Target, a bacterial thioredoxin-dependent peroxiredoxin: MKLKAGDKAPDFSGKDQDGKQVSLQQYKGKKVILYFYPKDNTPGCTAEACNLRDNKELLAKEGYEVLGVSSDDQTSHKDFQAKYSLPFPLIADTDKSIHQKYGVWVEKERDGKKVWGTARTTFLIDENGTITEVIDKVETKDHASRILKL

Starting design, a 67-residue minibinder: GPPKLSPNLSPEEDAEIRAALERSEARIIARGGTYDDILSAEDAYFAKIFIDHDAAMEFYFRYEKER

Predicted complex (target, then binder):
Amino acid sequence: MKLKAGDKAPDFSGKDQDGKQVSLQQYKGKKVILYFYPKDNTPGCTAEACNLRDNKELLAKEGYEVLGVSSDDQTSHKDFQAKYSLPFPLIADTDKSIHQKYGVWVEKERDGKKVWGTARTTFLIDENGTITEVIDKVETKDHASRILKL
Amino acid sequence: GPPKLSPNLSPEEDAEIRAALERSEARIIARGGTYDDILSAEDAYFAKIFIDHDAAMEFYFRYEKER
């Protein structure tokens, strides 16, 4: 099922890079940038994470907390977080249950061939847990500007 | 082994890299792999061939734009 603005964000809980349990419910009263990316340390995913890192203060000024999700395990997330000094939780969705709830595990087509993978997608979620925007065409080097509409 | 590459690639180096990426992608798809596996393999290859992360990033964004 494809999520859209106005839908309630599906609930979830998962462990971050430090083994800490993180749930969407913990963010009630805060706006959330929930972003899904394919794979730790890869060029596009690194550019996206670093862009959000570099704009954390601007995003926080607008009331946003950032949560990242990929299917990489906790160890991979810790390495990625430490290597690039990422100041937000990276949730290890190794069984893809969160991917499935958000509809971001999709069949892609590349040169006429079909392959399953993560759709790089960001959900903007308001203080009440309602999705206010779905960004499915991410320019990784300009992601925060797109979120802030600059 | 050959020296690691800067972002200033000859046309021959550029073509060789693109061909290697296409072969890697085809193998992964044939084995039932995922898009995310393709990206992981690309990153491993870039780490072997480019002088640093910035060189790999510069190639990657040009490559993705031109696909």
């Amino acid at each position: 099922m494809k999520l859209k603005a106005g839908d309630k964000a599906p609930d979830f809980s998962g462990k971050d890079q430090d083994g800490k349990q993180v749930s969407l419910q913990q963010y009630k009263g805060k706006k959330v940038i929930l972003y899904f990316y394919p794979k730790d340390n890869t060029p596009g995913c690194t550019a996206e994470a670093c862009n959000l890192r570099d704009n954390k203060e601007l995003l926080a000024k607008e009331g946003y907390e950032v949560l990242g999700v990929s299917s990489d395990d906790q160890t991979s997330h810790k390495d990625f977080q430490a290597k690039y000094s990422l100041p937000f939780p990276l949730i290890a969705d190794t069984d893809k249950s969160i991917h499935q709830k958000y509809g971001v595990w999709v069949e892609k087509e590349r040169d006429g061939k079909k392959v399953w993978g993560t759709a790089r997608t960001t959900f903007l979620i308001d203080e009440n847990g309602t999705i206010t925007e779905v960004i499915d065409k991410v320019e990784t080097k300009d992601h925060a500007s797109r979120i802030l509409k600059l | 082994g050959p020296p690691k590459l800067s972002p200033n690639l000859s046309p021959e180096e550029d073509a060789e890299i693109r061909a290697a990426l296409e072969r890697s992608e085809a193998r992964i798809i044939a084995r039932g792999g995922t898009y995310d596996d393709i990206l992981s393999a690309e990153d491993a290859y870039f780490a072997k061939i480019f002088i640093d992360h910035d060189a790999a990033m510069e190639f990657y964004f040009r490559y993705e734009k031109e696909r």

The binder's three helices face a site with two main parts. One includes the target's Pro38, Lys39, Thr42 and the helix carrying Pro43, Gly44 and Ala47. The other runs from Trp105 to Thr118 and is rich in charged side chains. All structures and binding outcomes here are computed, not measured. Each round starts from the working design, the best so far.

## Round 1: Phe61

True or false: p.Phe61Ser strengthens binding. False; predicted binding gets much weaker. In the binder's third helix, Phe61 rests against the target's Gly44, Ala47 and Lys141. With serine, no reliable bound arrangement emerges, probably because this small polar side chain cannot cover the same surface.

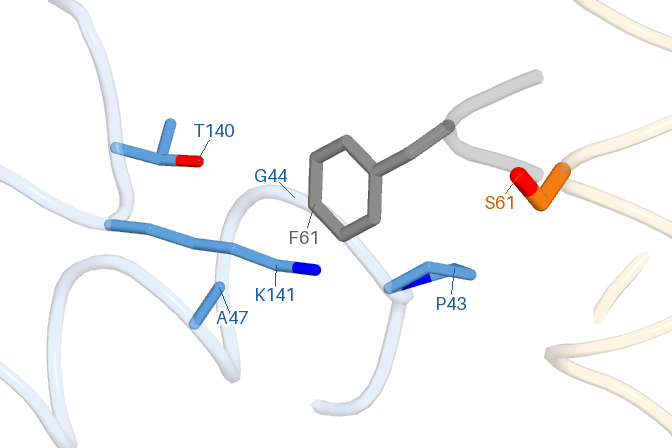
p.Phe61Ser near the target's Gly44, Ala47 and Lys141, with the old side chain gray, the new one orange and target residues blue. Each close-up shows one of several predicted models, with close polar atoms joined by dashes; some don't hold up in repeat predictions, and the text doesn't count them.

## Round 2: Asp36

Is p.Asp36Phe bad news for binding? Yes, predicted binding suffers badly. Asp36, in the binder's second helix, touches the target's Pro38 and hydrogen-bonds to both the backbone and side chain of Thr118. Phenylalanine cannot make those bonds, which may be why the variant has no convincing placement.

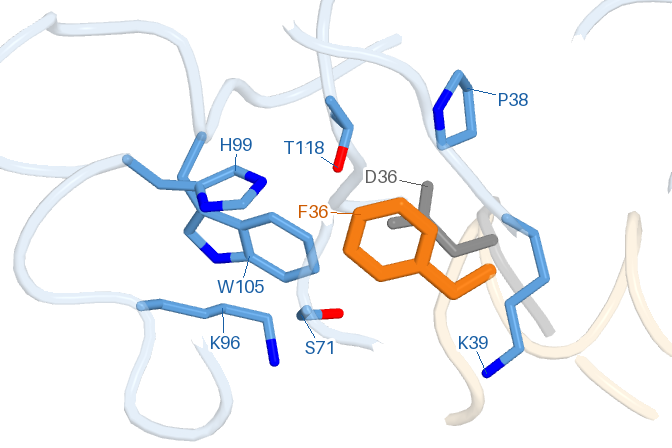
p.Asp36Phe laid onto the earlier design's pose, near the target's Pro38 and Thr118.

## Round 3: Asp43 and Phe46

Should p.Asp43Gln with p.Phe46Tyr be considered a gain-of-binding variant? Yes, it gains predicted binding. In the binder's second helix, the longer, neutral Gln43 keeps aspartate's contact with the target's Thr42 and also reaches Asn41. Tyr46 lies against the target's Pro43, as phenylalanine does, while the binder's Phe61 loses touch with Gly44. Neither substitution can be credited alone, and both enter the working design.

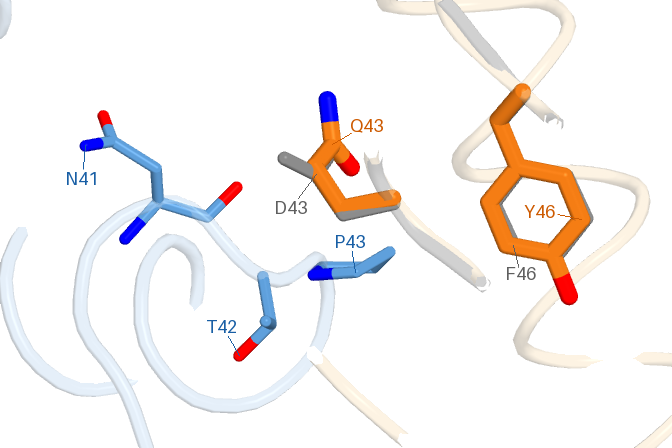
p.Asp43Gln and p.Phe46Tyr with the target's Asn41, Thr42 and Pro43.

## Round 4: Glu64

Is p.Glu64Pro a good or bad idea for binding? Bad idea; predicted binding drops sharply. Neither residue touches the target steadily, and new bonds appear from binder Gln43 to target Asn41 and binder Glu66 to target Lys108. Contacts therefore don't explain the loss, though proline may distort the third helix.

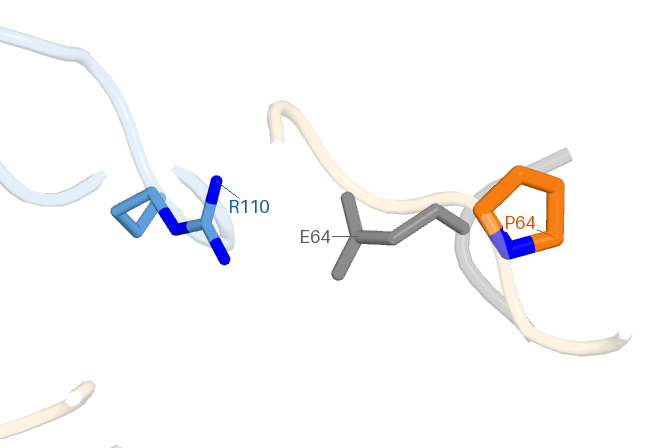
p.Glu64Pro with the target's Arg110.

## Round 5: Tyr35 and Ser40

True or false: p.Tyr35Asp with p.Ser40Trp strengthens binding. False; modelled binding is far weaker. In the binder's second helix, Tyr35 lies against the target's Pro38, Lys108 and Arg110. Aspartate keeps its backbone hydrogen bond to Trp116 and forms salt bridges with Lys108 and Arg110, but loses Pro38. Trp40, like serine, touches the target's Lys39. Charge pairing may not replace the ring's broad surface, though tryptophan could also be responsible.

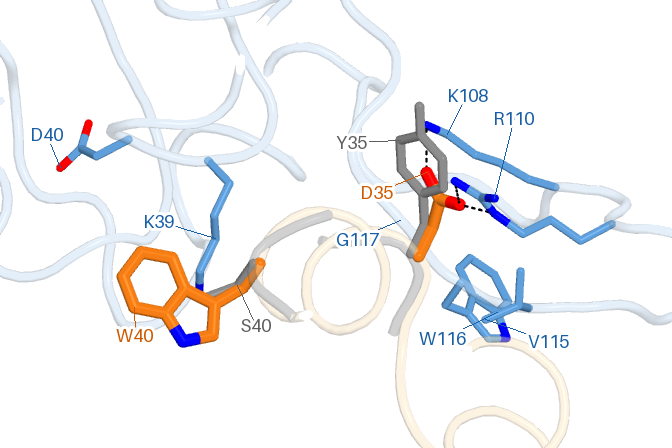
p.Tyr35Asp and p.Ser40Trp with the target's Lys39, Lys108, Arg110 and Trp116.

## Round 6: Asp36

Does p.Asp36Pro spell trouble for binding? Yes, predicted binding suffers heavily. Proline meets the target's Trp105 but gives up Pro38 and the hydrogen bonds to Thr118, and the binder's Ser40 leaves the target's Lys39. As with phenylalanine, the missing polar anchor is a likely cause.

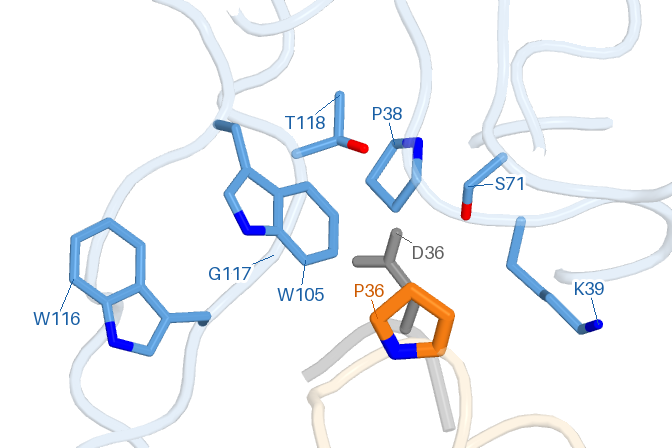
p.Asp36Pro with the target's Pro38, Trp105 and Thr118.

## Round 7: Leu39 and Phe61

Does p.Leu39Ile with p.Phe61Asn count as a gain-of-binding variant? No, it loses much of its predicted binding, and its position on the target is uncertain. The binder's Leu39 normally touches the target's Pro38 and Thr42, and isoleucine branches differently. Asparagine removes the ring covering the target's Ala47 and Lys141. That echoes round 1, but either change could contribute.

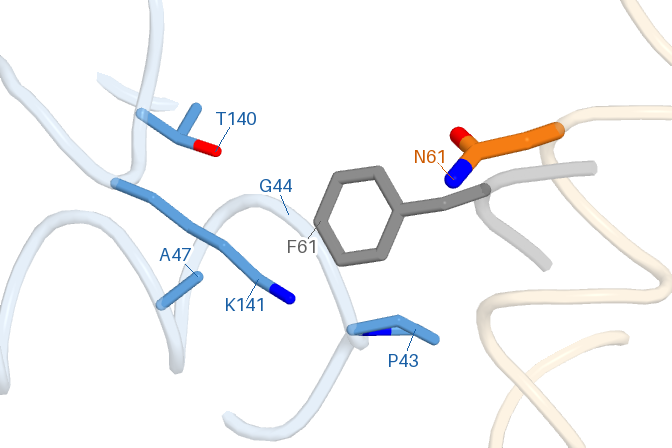
p.Phe61Asn near the target's Ala47 and Lys141.

## Round 8: Glu25 and Glu64

What about p.Glu25Lys with p.Glu64Asp: good idea or bad? Bad idea; computed binding plunges, leaving no dependable model of the complex. Glu25, in the binder's first helix, forms a salt bridge with the target's Arg110, which lysine would tend to repel. The binder's Glu64 has no steady contact to lose, although shortening it could still matter.

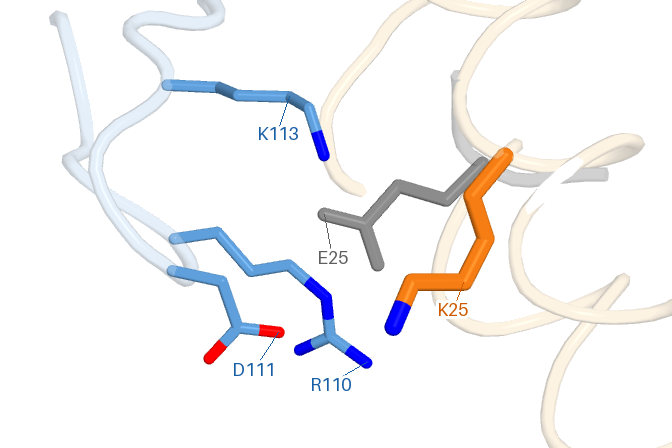
p.Glu25Lys laid onto the earlier design's pose, near the target's Arg110 and Asp111.

## Round 9: Gly33 and Ile38

True or false: p.Gly33Leu with p.Ile38Gln strengthens binding. False; predicted binding is much weaker, with no trustworthy placement. The binder's Gly33, in a loop, and Ile38, in the second helix, only graze the target's Val115, so contacts explain little. Losing a flexible glycine or a hydrophobic helix residue might unsettle the binder's own fold.

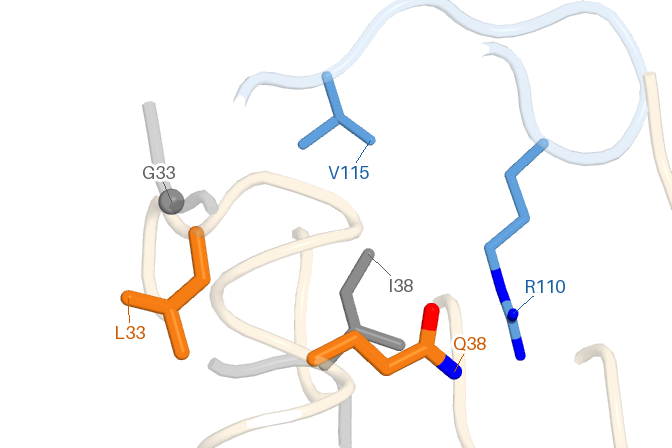
p.Gly33Leu and p.Ile38Gln laid onto the earlier design's pose, near the target's Arg110 and Val115.

## Round 10: Asp36 and Phe61

Is p.Asp36Leu with p.Phe61Trp bad news? Yes, predicted binding suffers severely, and the binder finds no clear seat. Leucine's side chain cannot hydrogen-bond to the target's Thr118, and tryptophan brings a larger ring to Ala47 and Lys141. The earlier Asp36 results make leucine a plausible culprit, leaving tryptophan's effect unknown.

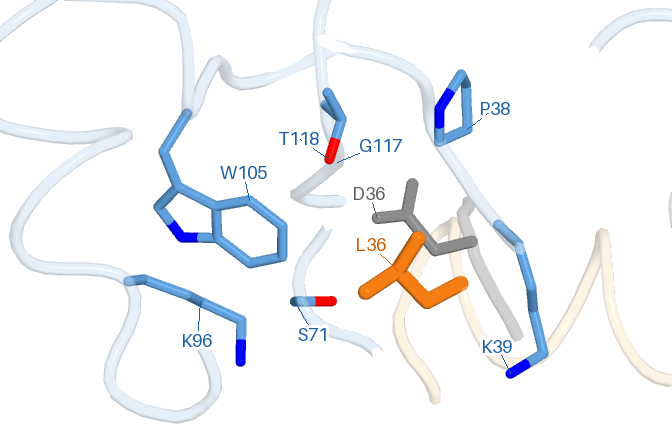
p.Asp36Leu near the target's Pro38 and Thr118.

## Round 11: Glu42

Should p.Glu42Leu be considered a gain-of-binding variant? No, it loses predicted binding, though less than the earlier setbacks. This position in the binder's second helix makes no lasting target contact with either side chain, so the interface offers no direct explanation.

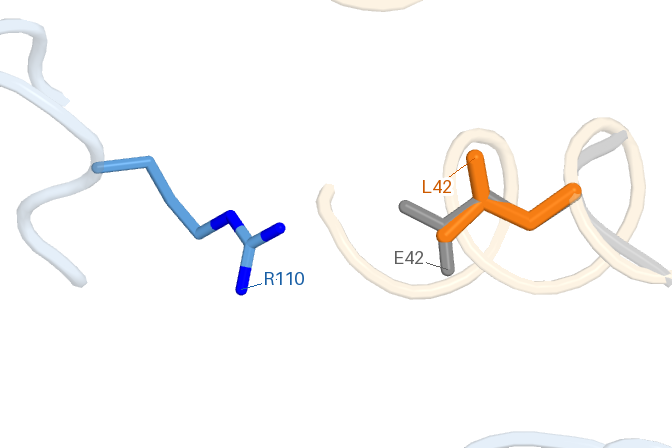
p.Glu42Leu with the target's Arg110.

## Round 12: Tyr60

Good idea or bad idea: p.Tyr60Glu? Bad idea; predicted binding falls steeply, and no bound position is well supported. Tyr60, in the binder's third helix, covers the target's Pro43 and Gly44. A charged carboxylate is probably a poor partner for this uncharged patch.

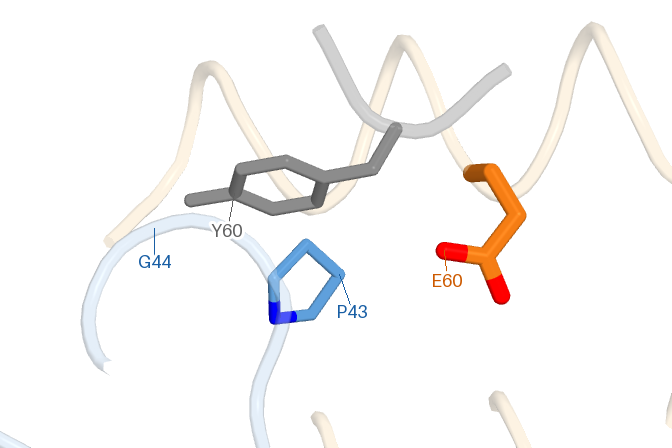
p.Tyr60Glu near the target's Pro43 and Gly44.

## Round 13: Glu25

True or false: p.Glu25Gln strengthens binding. False; modelled binding gets far weaker. Glutamine removes a like-charge pairing with the target's Asp111 and hydrogen-bonds to both Asp111 and Arg110, but the salt bridge to Arg110 is gone. The binder's Tyr35 and Leu39 also leave the target's Pro38, despite new contacts with Val115. The salt bridge may help position the whole binder.

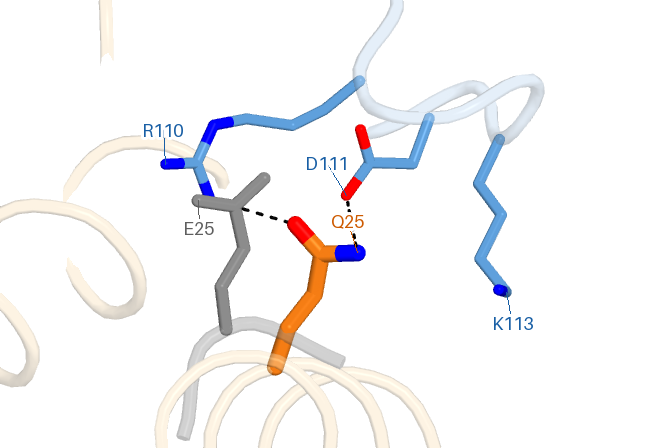
p.Glu25Gln with the target's Arg110 and Asp111.

## Round 14: Glu25

Is p.Glu25Lys on its own bad news? Yes, predicted binding suffers greatly. Lysine forms a salt bridge with the target's Asp111 instead of Arg110. The binder's Tyr35 and Leu39 again lose the target's Pro38, and Asp36 loses its bond to the side chain of target Thr118. Switching charge partners appears to pull the interface out of register.

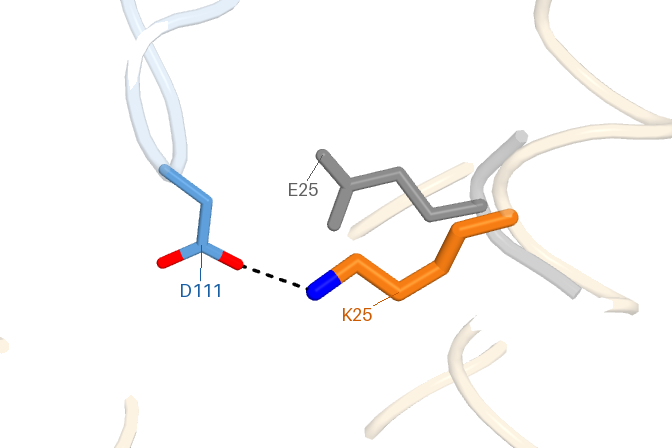
p.Glu25Lys with the target's Asp111, the old binder laid onto the new pose.

## Round 15: His53

Is p.His53Phe a gain-of-binding variant? Yes, it gains predicted binding. His53, in the binder's third helix, only brushes the target's Thr46 and Tyr84, whereas phenylalanine settles against Pro43 and Thr46. Its nonpolar ring probably suits the proline ring and threonine methyl group better. The substitution joins the working design.

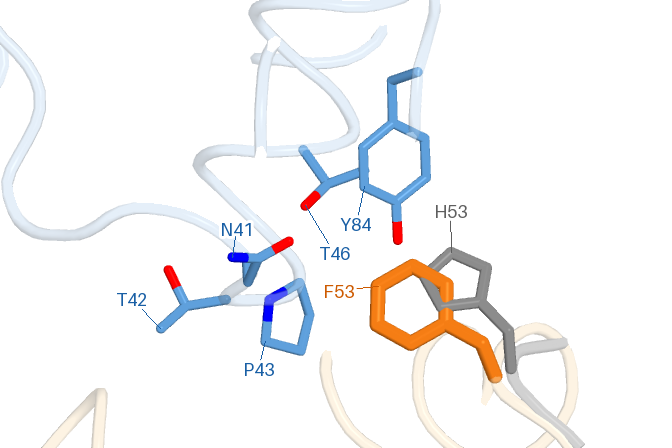
p.His53Phe with the target's Pro43, Thr46 and Tyr84.

## Round 16: Glu25 and Tyr35

Is p.Glu25Phe with p.Tyr35Ser a good or bad idea? Bad idea; computed binding drops a long way. The binder's Phe25 touches the target's Arg110 but cannot form a salt bridge. Ser35 retains the backbone bond to the target's Trp116 while losing Pro38, Lys108 and Arg110. Both losses resemble earlier ones, and their shares cannot be separated.

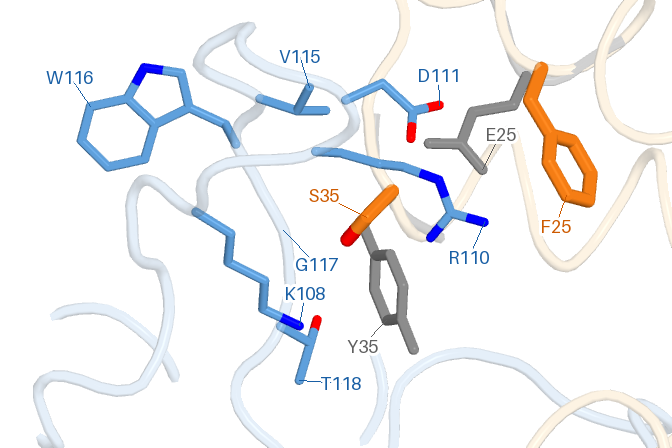
p.Glu25Phe and p.Tyr35Ser with the target's Lys108, Arg110 and Trp116.

## Round 17: Ser40 and Phe61

True or false: p.Ser40Asp with p.Phe61Tyr strengthens binding. False; predicted binding gets much weaker. The binder's Asp40 still touches the target's Lys39, without gaining a salt bridge. Tyr61 keeps the target's Lys141 and hydrogen-bonds to Thr140, but leaves Ala47. That may be a poor trade, though either substitution could cause the drop.

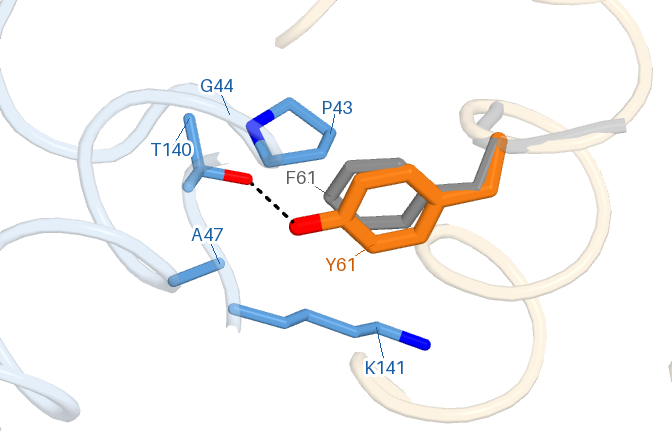
p.Phe61Tyr with the target's Ala47, Thr140 and Lys141.

## What this target wants

The best design overall carries p.Asp43Gln, p.Phe46Tyr and p.His53Phe. It is predicted to bind far better than the starting design, with a confidently modelled interface.

Final sequence: GPPKLSPNLSPEEDAEIRAALERSEARIIARGGTYDDILSAEQAYYAKIFIDFDAAMEFYFRYEKER

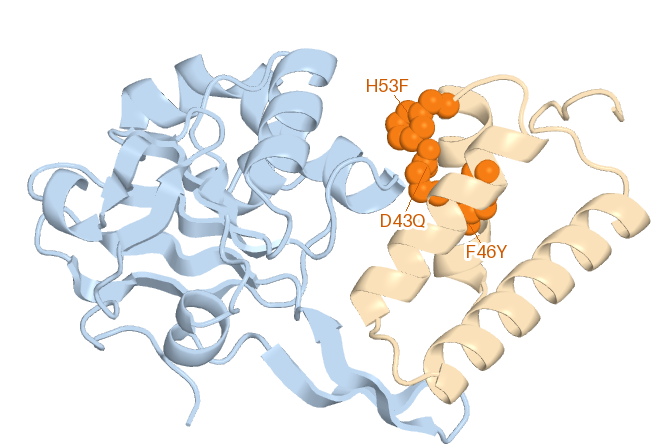
The final complex, with the target pale blue, the binder pale orange and the changed side chains as orange spheres.

The predictions favor aromatic and nonpolar cover over the target's helix from Pro43 to Ala47, supplied by the binder's Tyr46, Phe53, Met57, Tyr60 and Phe61. Single substitutions support the rings at 53, 60 and 61. Gln43, beside the target's Thr42, is supported only together with Tyr46, and Met57 is untested.

They also favor two acidic anchors on the binder: Glu25 for the target's Arg110, and Asp36 for its Thr118. The binder's Tyr35 seems worth keeping across the target's Pro38, Lys108 and Arg110, although it is only ever changed in pairs.

To preserve predicted binding, avoid neutralizing those anchors, reversing the charge at binder position 25, swapping the third helix's rings for small or charged side chains, or putting proline at 64. Even positions without steady target contact can matter, and a new hydrogen bond or salt bridge need not repay the contacts it displaces.